Designing a Nanobody Against a Cupin 2 Barrel Protein

The target is a Cupin 2 conserved barrel domain protein, and the binder is a nanobody. Residues are numbered sequentially along each chain.

Target: MDITRNCSQPSTEGPGEYFTGSARIDRLFDSQDEARAAAASVTFEPGARTAWHTHPLGQRLIVTCGCGLVQREGGEIEQILAGDVVWFSPGEKHWHGTTPDKAMTHIAIQEEQDGEVVTWLEHVTDEEYDPEVES

Starting nanobody: QVQLQESGGGLVQPGGSLRLSCAASGSKYVIVEMGWYRQAPGKQREQVATISRDNIPSYADSVKGRFTISRDNAKNTVYLQMNSLKPEDTAVYYCNADFFRSPSNFHDSWGQGTQVTVSS

Computed backbone of the complex, before any changes:
Amino acid sequence: MDITRNCSQPSTEGPGEYFTGSARIDRLFDSQDEARAAAASVTFEPGARTAWHTHPLGQRLIVTCGCGLVQREGGEIEQILAGDVVWFSPGEKHWHGTTPDKAMTHIAIQEEQDGEVVTWLEHVTDEEYDPEVES
Amino acid sequence: QVQLQESGGGLVQPGGSLRLSCAASGSKYVIVEMGWYRQAPGKQREQVATISRDNIPSYADSVKGRFTISRDNAKNTVYLQMNSLKPEDTAVYYCNADFFRSPSNFHDSWGQGTQVTVSS
């Protein structure tokens, strides 16, 4: 049994290649022994979001604070709230982040397959993120 | 497979200068930190200088003011300008790169090392 204490690891910032805006990343766990799951807590500052991306074995989000946004390719932007759980299927192109005016924190959980955990794609444009801005 | 290729080592007189470079290839992930470490015979490997993707450097106290680290993100290359070299700087210098796969998954890689010798 291993207990990792909160605040025992440094925070990092999401690189601009894969994020728009500011996102703070706090690692929770990596794969251990035969287990393949890894998780981090990600806090998005207002306006921040990931690039479009896929996961070979899917991804779960658990919203812990605030309210945010998710979208799958070809779908509507959907709001997510603290307490919600999101499932993105393997290979499903998606993004997640927060609203233009509120911060959001979620846990992200995904598994590694053959050395692959994520495929990062293009940035989410301001027009995609807030289509009403262009009306 | 990520590969780190160091160059620029050699023999130099005290007070001289050398410029090390290290190019990373074979990674599809962004490199969030690159740096230089050194190991003298019989000693532990120690940090010399690191630089973040935002060009924020960190230096060991023993090299501050004499060494300058820089990076070219487009080429995934880090440079170490070493000025005012002293015999105590003699070591094998190793390049290191940390790269970001996902928020929960990091990985670092090491170069093979390049010898720097400072002697008269």

The structures and the changes in binding described here are all computed by a model; none of them has been measured.

We begin with R101Y + N105H, two replacements in CDR3. This variant ranks higher than the start and becomes the incumbent. In the starting model, Arg101 forms a salt bridge with the target's Glu112, its side chain hydrogen-bonds to the backbone of Gly115, and its own backbone bonds to Trp120. Tyr101 keeps only that last bond and rests against Val117 instead. Asn105 touches Val117 alone, while His105 also reaches Ala38 and Gln110. The broader contact at 105 may outweigh the lost salt bridge, but the pair is not separated.

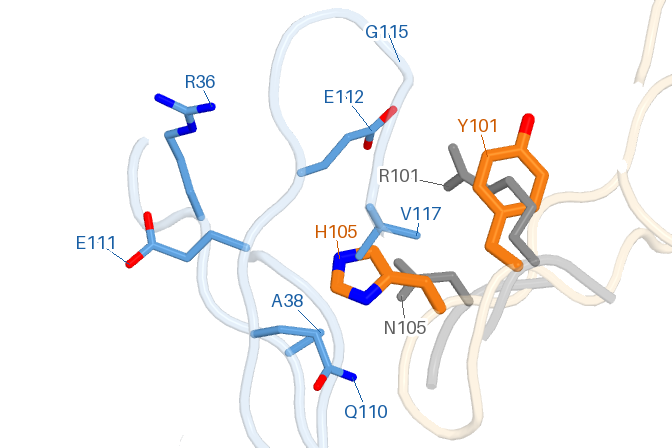
R101Y + N105H near target residues Ala38, Gln110, Glu112, Gly115 and Val117, with the old side chains gray, the new ones orange and the target's residues blue. Only one of the repeated predictions is pictured each time, with dashes for its possible hydrogen bonds; the text follows the consensus of the predictions, so the two can differ.

Now F100M + F106Y, again in CDR3. Predicted affinity is higher, and both replacements are carried forward. Phe100 sits among the target's Pro15, Tyr18, Phe19 and Ile25. Met100 gives up Phe19 but keeps the other three, and its backbone gains a hydrogen bond to Tyr18. Tyr106 stays against Arg27, as Phe106 did, and its backbone now bonds to Asp30. Elsewhere Pro103 picks up Phe19 and Ser104 picks up Ala40, while Lys28 loses its salt bridge with Glu116. A plausible reading is that flexible methionine fits this greasy patch more easily than rigid phenylalanine.

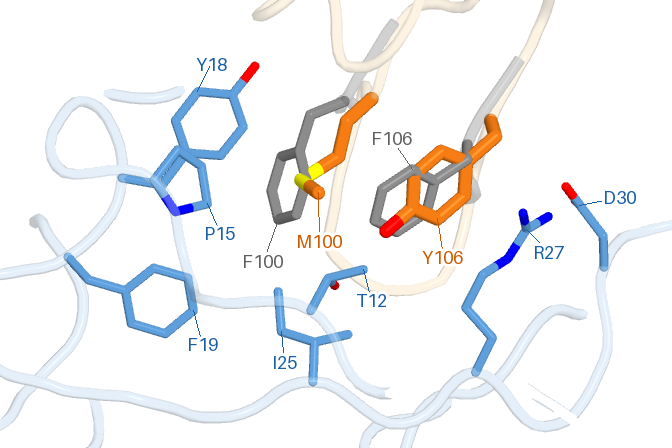
F100M + F106Y near target residues Pro15, Tyr18, Phe19, Ile25, Arg27 and Asp30.

The variant R53G + P103R touches CDR2 and CDR3 together. It ranks far lower, so the incumbent stays. Arg53 holds a salt bridge with the target's Glu17, and glycine has no side chain to replace it. Pro103 nestles against Phe19, Ile25 and Val42, a nonpolar spot where a long, charged arginine is probably a poor match. The model finds no dependable placement for either new residue, so we can't say which one does more of the damage.

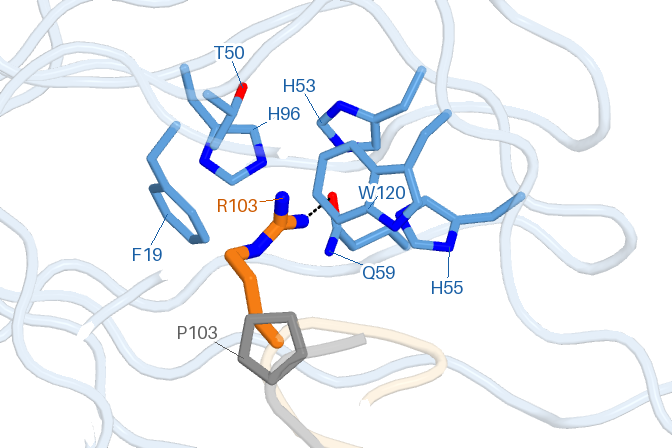
P103R near target residues Phe19, His55, His96 and Trp120.

With Y101W + S102L + H105M + H107L, four CDR3 positions change at once. The predicted effect is strongly negative, and the incumbent is kept. Before the change, Tyr101 lies on Val117 with its backbone bonded to Trp120, and Ser102 makes light contact with Gln110, Val118 and Trp120. His105 hydrogen-bonds to Gln110, and His107 to Glu112. Leucine and methionine side chains cannot form such bonds, which may be part of the trouble. The new loop has no reliable modelled position, so the blame stays shared among the four.

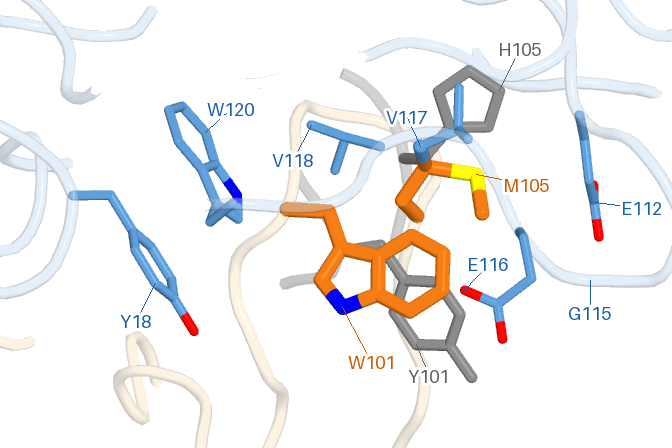
H105M + Y101W near target residues Glu112, Gly115, Val117, Val118 and Trp120.

Next, M100L + S104W. This one is expected to reduce affinity greatly, and nothing is carried forward. In the incumbent, Ser104 lies along three target alanines, 38, 39 and 40, and hydrogen-bonds to Gln110. Tryptophan is the largest side chain available, and it may simply be too big for the place serine occupies. Met100, on Pro15, Tyr18 and Ile25, changes to a leucine of similar character, which looks the gentler swap, though the two are not tested apart. Neither new side chain can be placed with confidence.

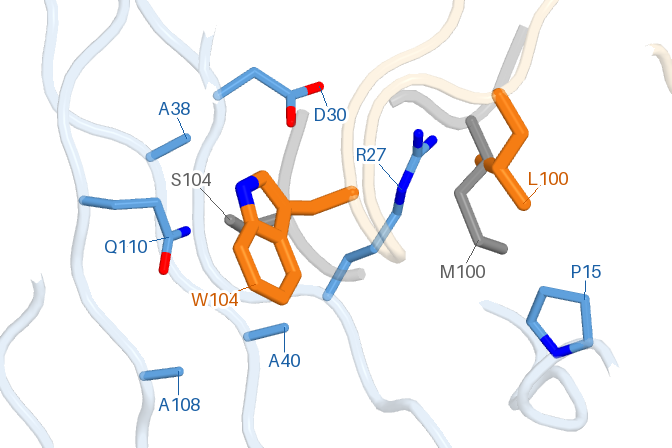
S104W + M100L near target residues Pro15, Ala38, Ala40 and Gln110.

S102N + S104Y puts a somewhat larger polar residue at 102 and a large aromatic one at 104. The variant ranks far below the incumbent, which remains in place. Ser102 has only glancing contact with Gln110, Val118 and Trp120, whereas Ser104 is engaged with the alanine row and Gln110. Size at 104 is again a reasonable suspect, since tyrosine is far bulkier than serine. Still, no trustworthy pose comes back, and asparagine at 102 can't be cleared.

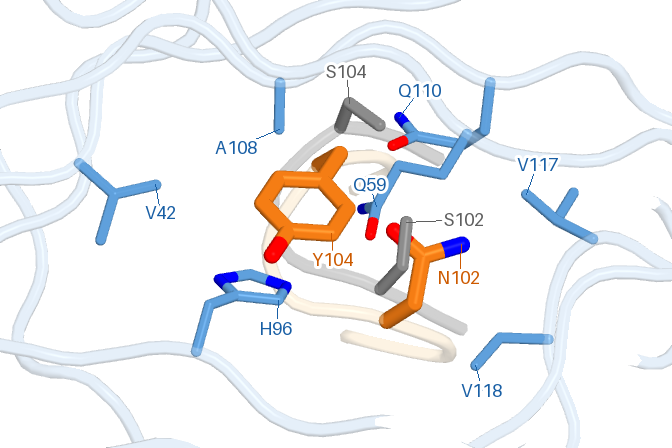
S104Y + S102N near target residues Val42, Gln110, Val117 and Val118.

Consider M100L + P103G + S104N + Y106V, a broad rewrite of the same loop. It is predicted to be very harmful, and the incumbent holds. Pro103 loses the side chain that rests on Phe19, Ile25 and Val42. Tyr106, which sits on Arg27 with its backbone bonded to Asp30, shrinks to valine. Ser104 becomes the larger asparagine beside the alanines. Lost nonpolar surface at 103 is one likely cost, but with four edits and no settled placement, no single replacement can be singled out.

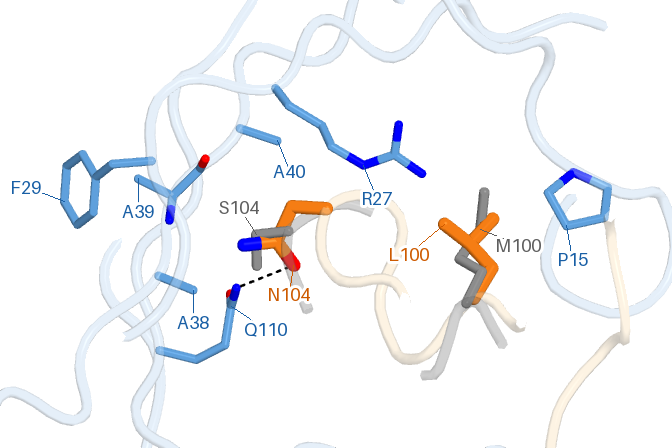
S104N + M100L near target residues Pro15, Ala38, Ala39, Ala40 and Gln110.

S104F + Y106F sets two phenylalanines into the loop. Predicted affinity is much lower, and the incumbent stands. The starting design already carried phenylalanine at 106, where it rested on the target's Arg27, so that residue is not foreign to the site. Phenylalanine at 104 is new: it replaces a small side chain that contacts Ala38, Ala39 and Ala40 and bonds to Gln110. That makes its bulk the likelier problem, though this is an inference, because the model gives no firm position for either residue.

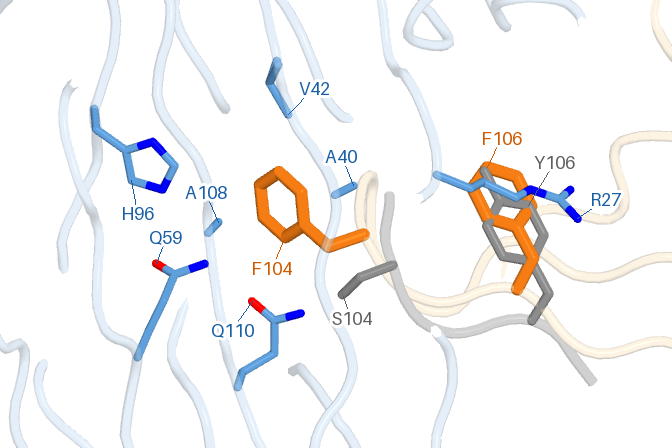
S104F + Y106F near target residues Arg27, Ala40, Val42 and Gln110.

Y29F + H105S pairs a CDR1 replacement with one in CDR3. It ranks far lower, and neither edit is kept. Here the contacts can be followed. The side chain of Tyr29 hydrogen-bonds to the backbone of Val118 and leans on Trp120; Phe29, lacking the hydroxyl, is left with a faint touch on Tyr18. His105 trades firm contact with Ala38, Gln110 and Val117 for light brushes against Asp30, Ala38 and Val117. Tyr101 also comes away from Val117, and Pro103 from Val42. Both replacements lose contact, so both may contribute.

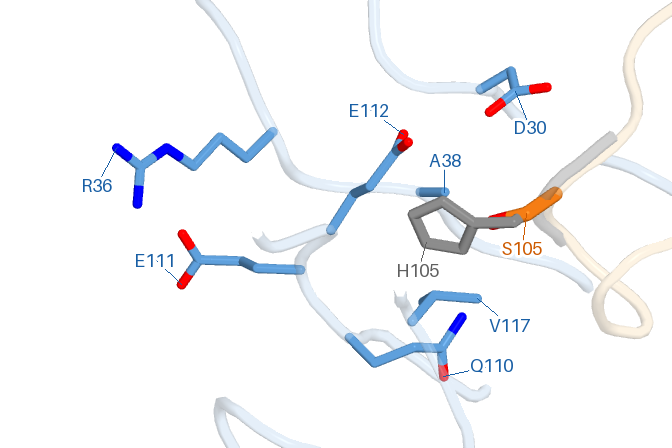
H105S near target residues Asp30, Ala38, Gln110 and Val117.

Y101W + S102F places two large aromatic residues side by side. The predicted effect is strongly negative, and the incumbent is unchanged. Tyr101 had Val117 beneath it and a backbone bond to Trp120, while Ser102 was only skimming Gln110, Val118 and Trp120. Two bulky neighbors may be hard to fit here together. The model offers no credible arrangement for them, so the contacts themselves cannot confirm that reading.

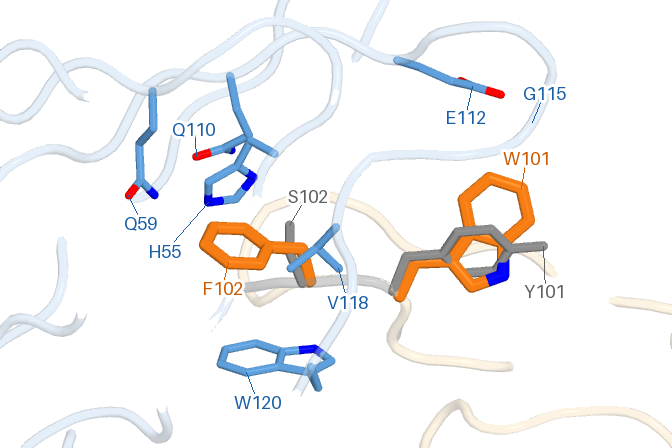
Y101W + S102F near target residues Gln110, Glu112, Gly115, Val118 and Trp120.

V30T + S102R + Y106I + H107I spans CDR1 and CDR3. This variant is expected to reduce affinity sharply, and the incumbent keeps its place. Val30 sits on the target's Pro15, Glu17 and Tyr18, with a backbone bond to Tyr18, and threonine makes that side chain more polar. Isoleucine at 107 cannot repeat the hydrogen bond His107 makes to Glu112, which is one probable loss. Tyr106 and Ser102 change as well, and with no dependable pose the four effects stay tangled.

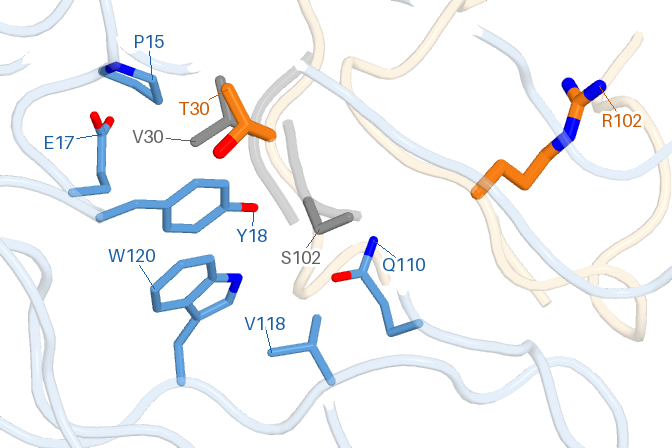
V30T + S102R, laid onto the incumbent's pose, near target residues Pro15, Glu17, Tyr18, Gln110 and Trp120.

D98E + S102D changes one acidic residue for a longer one and brings a new acid to 102. It ranks higher, and both replacements join the incumbent. Position 98 has no steady contact with the target before or after. At 102 the change is visible: serine's slight touch becomes a hydrogen bond to Gln110, with packing against Gln110, Val117 and Val118. Asp102 therefore seems the likelier source of the gain, though the pair is untested apart. In exchange, Tyr29 leaves Trp120 and Pro103 leaves Phe19.

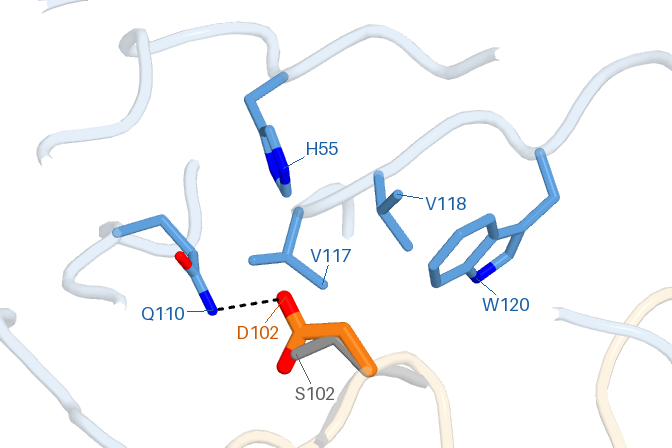
S102D near target residues Gln110, Val117, Val118 and Trp120.

H105Y + Y106L is judged against that updated incumbent. It ranks lower, though not drastically, and is set aside. Tyr105 bonds to Glu112 and packs on Glu112 and Val117, but it gives up Ala38 and Gln110. Leu106 still covers Arg27, without an aromatic ring. Nearby, Pro103 regains Phe19, while Asp102 loses Val117 and His107 loses its bond to Glu112. The new bond at 105 apparently fails to repay those losses; how much Leu106 adds is unknown.

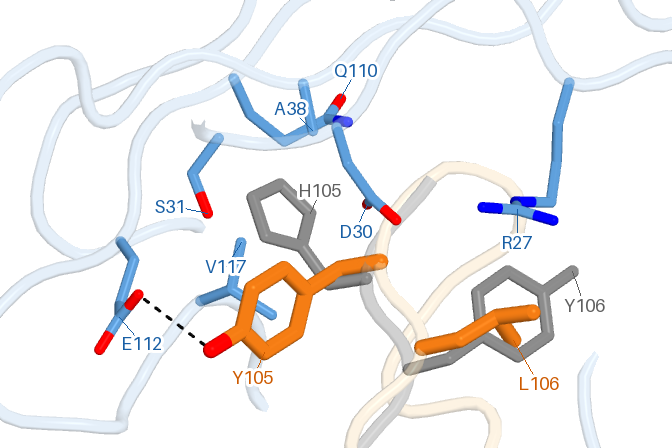
H105Y + Y106L near target residues Arg27, Ala38, Gln110, Glu112 and Val117.

With R53Y + Y101K, a positive charge leaves CDR2 and another enters CDR3. The variant is predicted to be harmless, ranking about level, so the incumbent stays. Tyr53 swaps Arg53's salt bridge with Glu17 for a hydrogen bond to it and contact with Pro15. Lys101 forms a salt bridge with Glu112, bonds through its side chain to the backbone of Gly115, and keeps both Val117 and the backbone bond to Trp120. Glu98 also pairs with Arg27, while His107 lets go of Glu112. On balance, charge lost at one site and gained at another may roughly cancel.

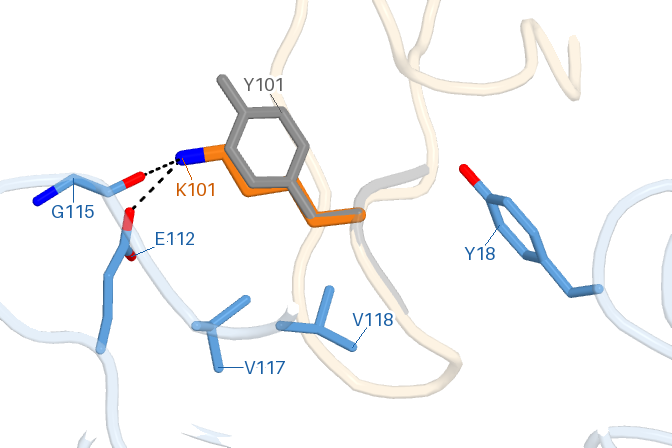
Y101K near target residues Tyr18, Glu112, Gly115, Val117 and Val118.

R53Y + D54G + N55G + Y101K repeats those two replacements and adds two glycines. Predicted affinity is higher, and all four become part of the incumbent. Lys101 and Glu98 make the same contacts as in the previous variant. Tyr53, however, now packs on Glu13, Pro15 and Glu17, and its side chain bonds to Glu17 and to the backbone of Gly16. Since the glycine pair is the only difference from that level variant, the improvement depends on it. Glycine's flexibility may let Tyr53 settle more closely, but the two glycines aren't separated.

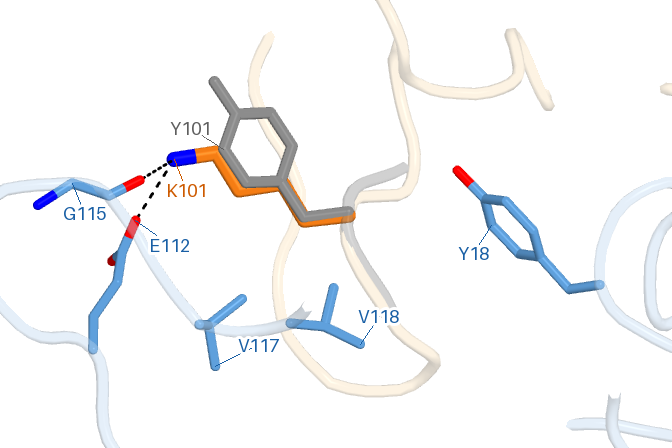
Y101K, here alongside R53Y + D54G + N55G, near target residues Tyr18, Glu112, Gly115, Val117 and Val118.

I31P + S104A pairs a CDR1 replacement with a very small change in CDR3. The predicted effect is positive, and both are carried forward. Residue 31 has no steady contact with the target as isoleucine or as proline. Ala104 stays on Ala38 and Ala39 but loses serine's hydrogen bond to Gln110. The contacts therefore don't explain the gain; at most, they suggest that this bond is dispensable.

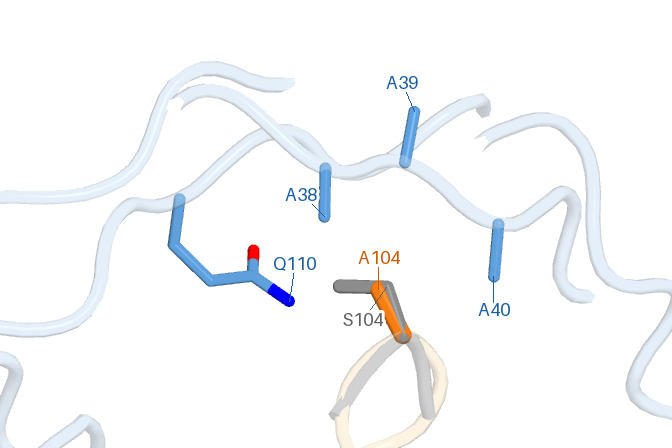
S104A near target residues Ala38, Ala39, Ala40 and Gln110.

This incumbent is the best design overall, and it ranks far higher than the starting nanobody.

Final nanobody: QVQLQESGGGLVQPGGSLRLSCAASGSKYVPVEMGWYRQAPGKQREQVATISYGGIPSYADSVKGRFTISRDNAKNTVYLQMNSLKPEDTAVYYCNAEFMKDPAHYHDSWGQGTQVTVSS

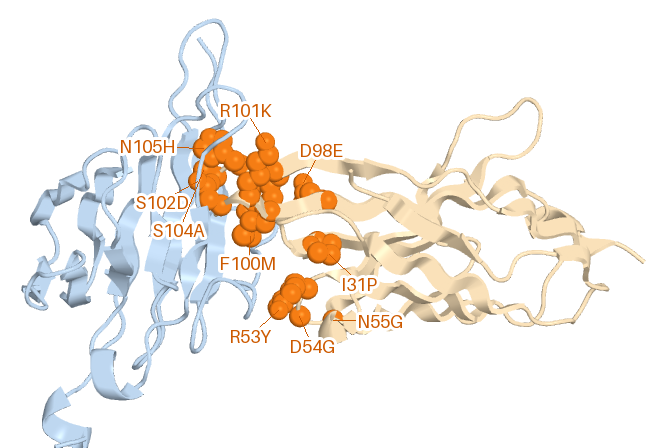
The whole final complex, with the target pale blue, the binder pale orange and the side chains that differ from the start shown as orange spheres.

So what does this target want from a binder? The predictions favor a CDR3 that carries most of the interface, with each position suited to its own neighbors. At 100, methionine serves the nonpolar patch of Pro15, Tyr18 and Ile25. At 101, lysine reaches Glu112 and Gly115 while keeping Val117; tyrosine was also workable, but tryptophan appears only in variants that fall far behind. At 102, aspartate engages Gln110, while asparagine, leucine, phenylalanine and arginine all appear in poor company. Proline at 103 suits Ile25 and Val42, and its glycine and arginine variants rank far lower.

Position 104 calls for a small side chain beside Ala38 and Ala39. Every larger residue placed there, from asparagine to tryptophan, belongs to a variant that drops sharply, though always with other edits. Histidine at 105 spans Ala38, Gln110, Glu112 and Val117, and an aromatic residue at 106 covers Arg27, which Glu98 also pairs with.

Outside CDR3, Val30 holds Pro15, Glu17 and Tyr18, and Lys28 pairs with Glu116. Tyr53 works best here with glycines at 54 and 55. What to avoid, on these predictions, is bulk against the alanines, long charge at 103, and greasy replacements where Gln110 and Glu112 offer polar partners. Most of these edits traveled together, so each lesson is a strong hint rather than a settled rule.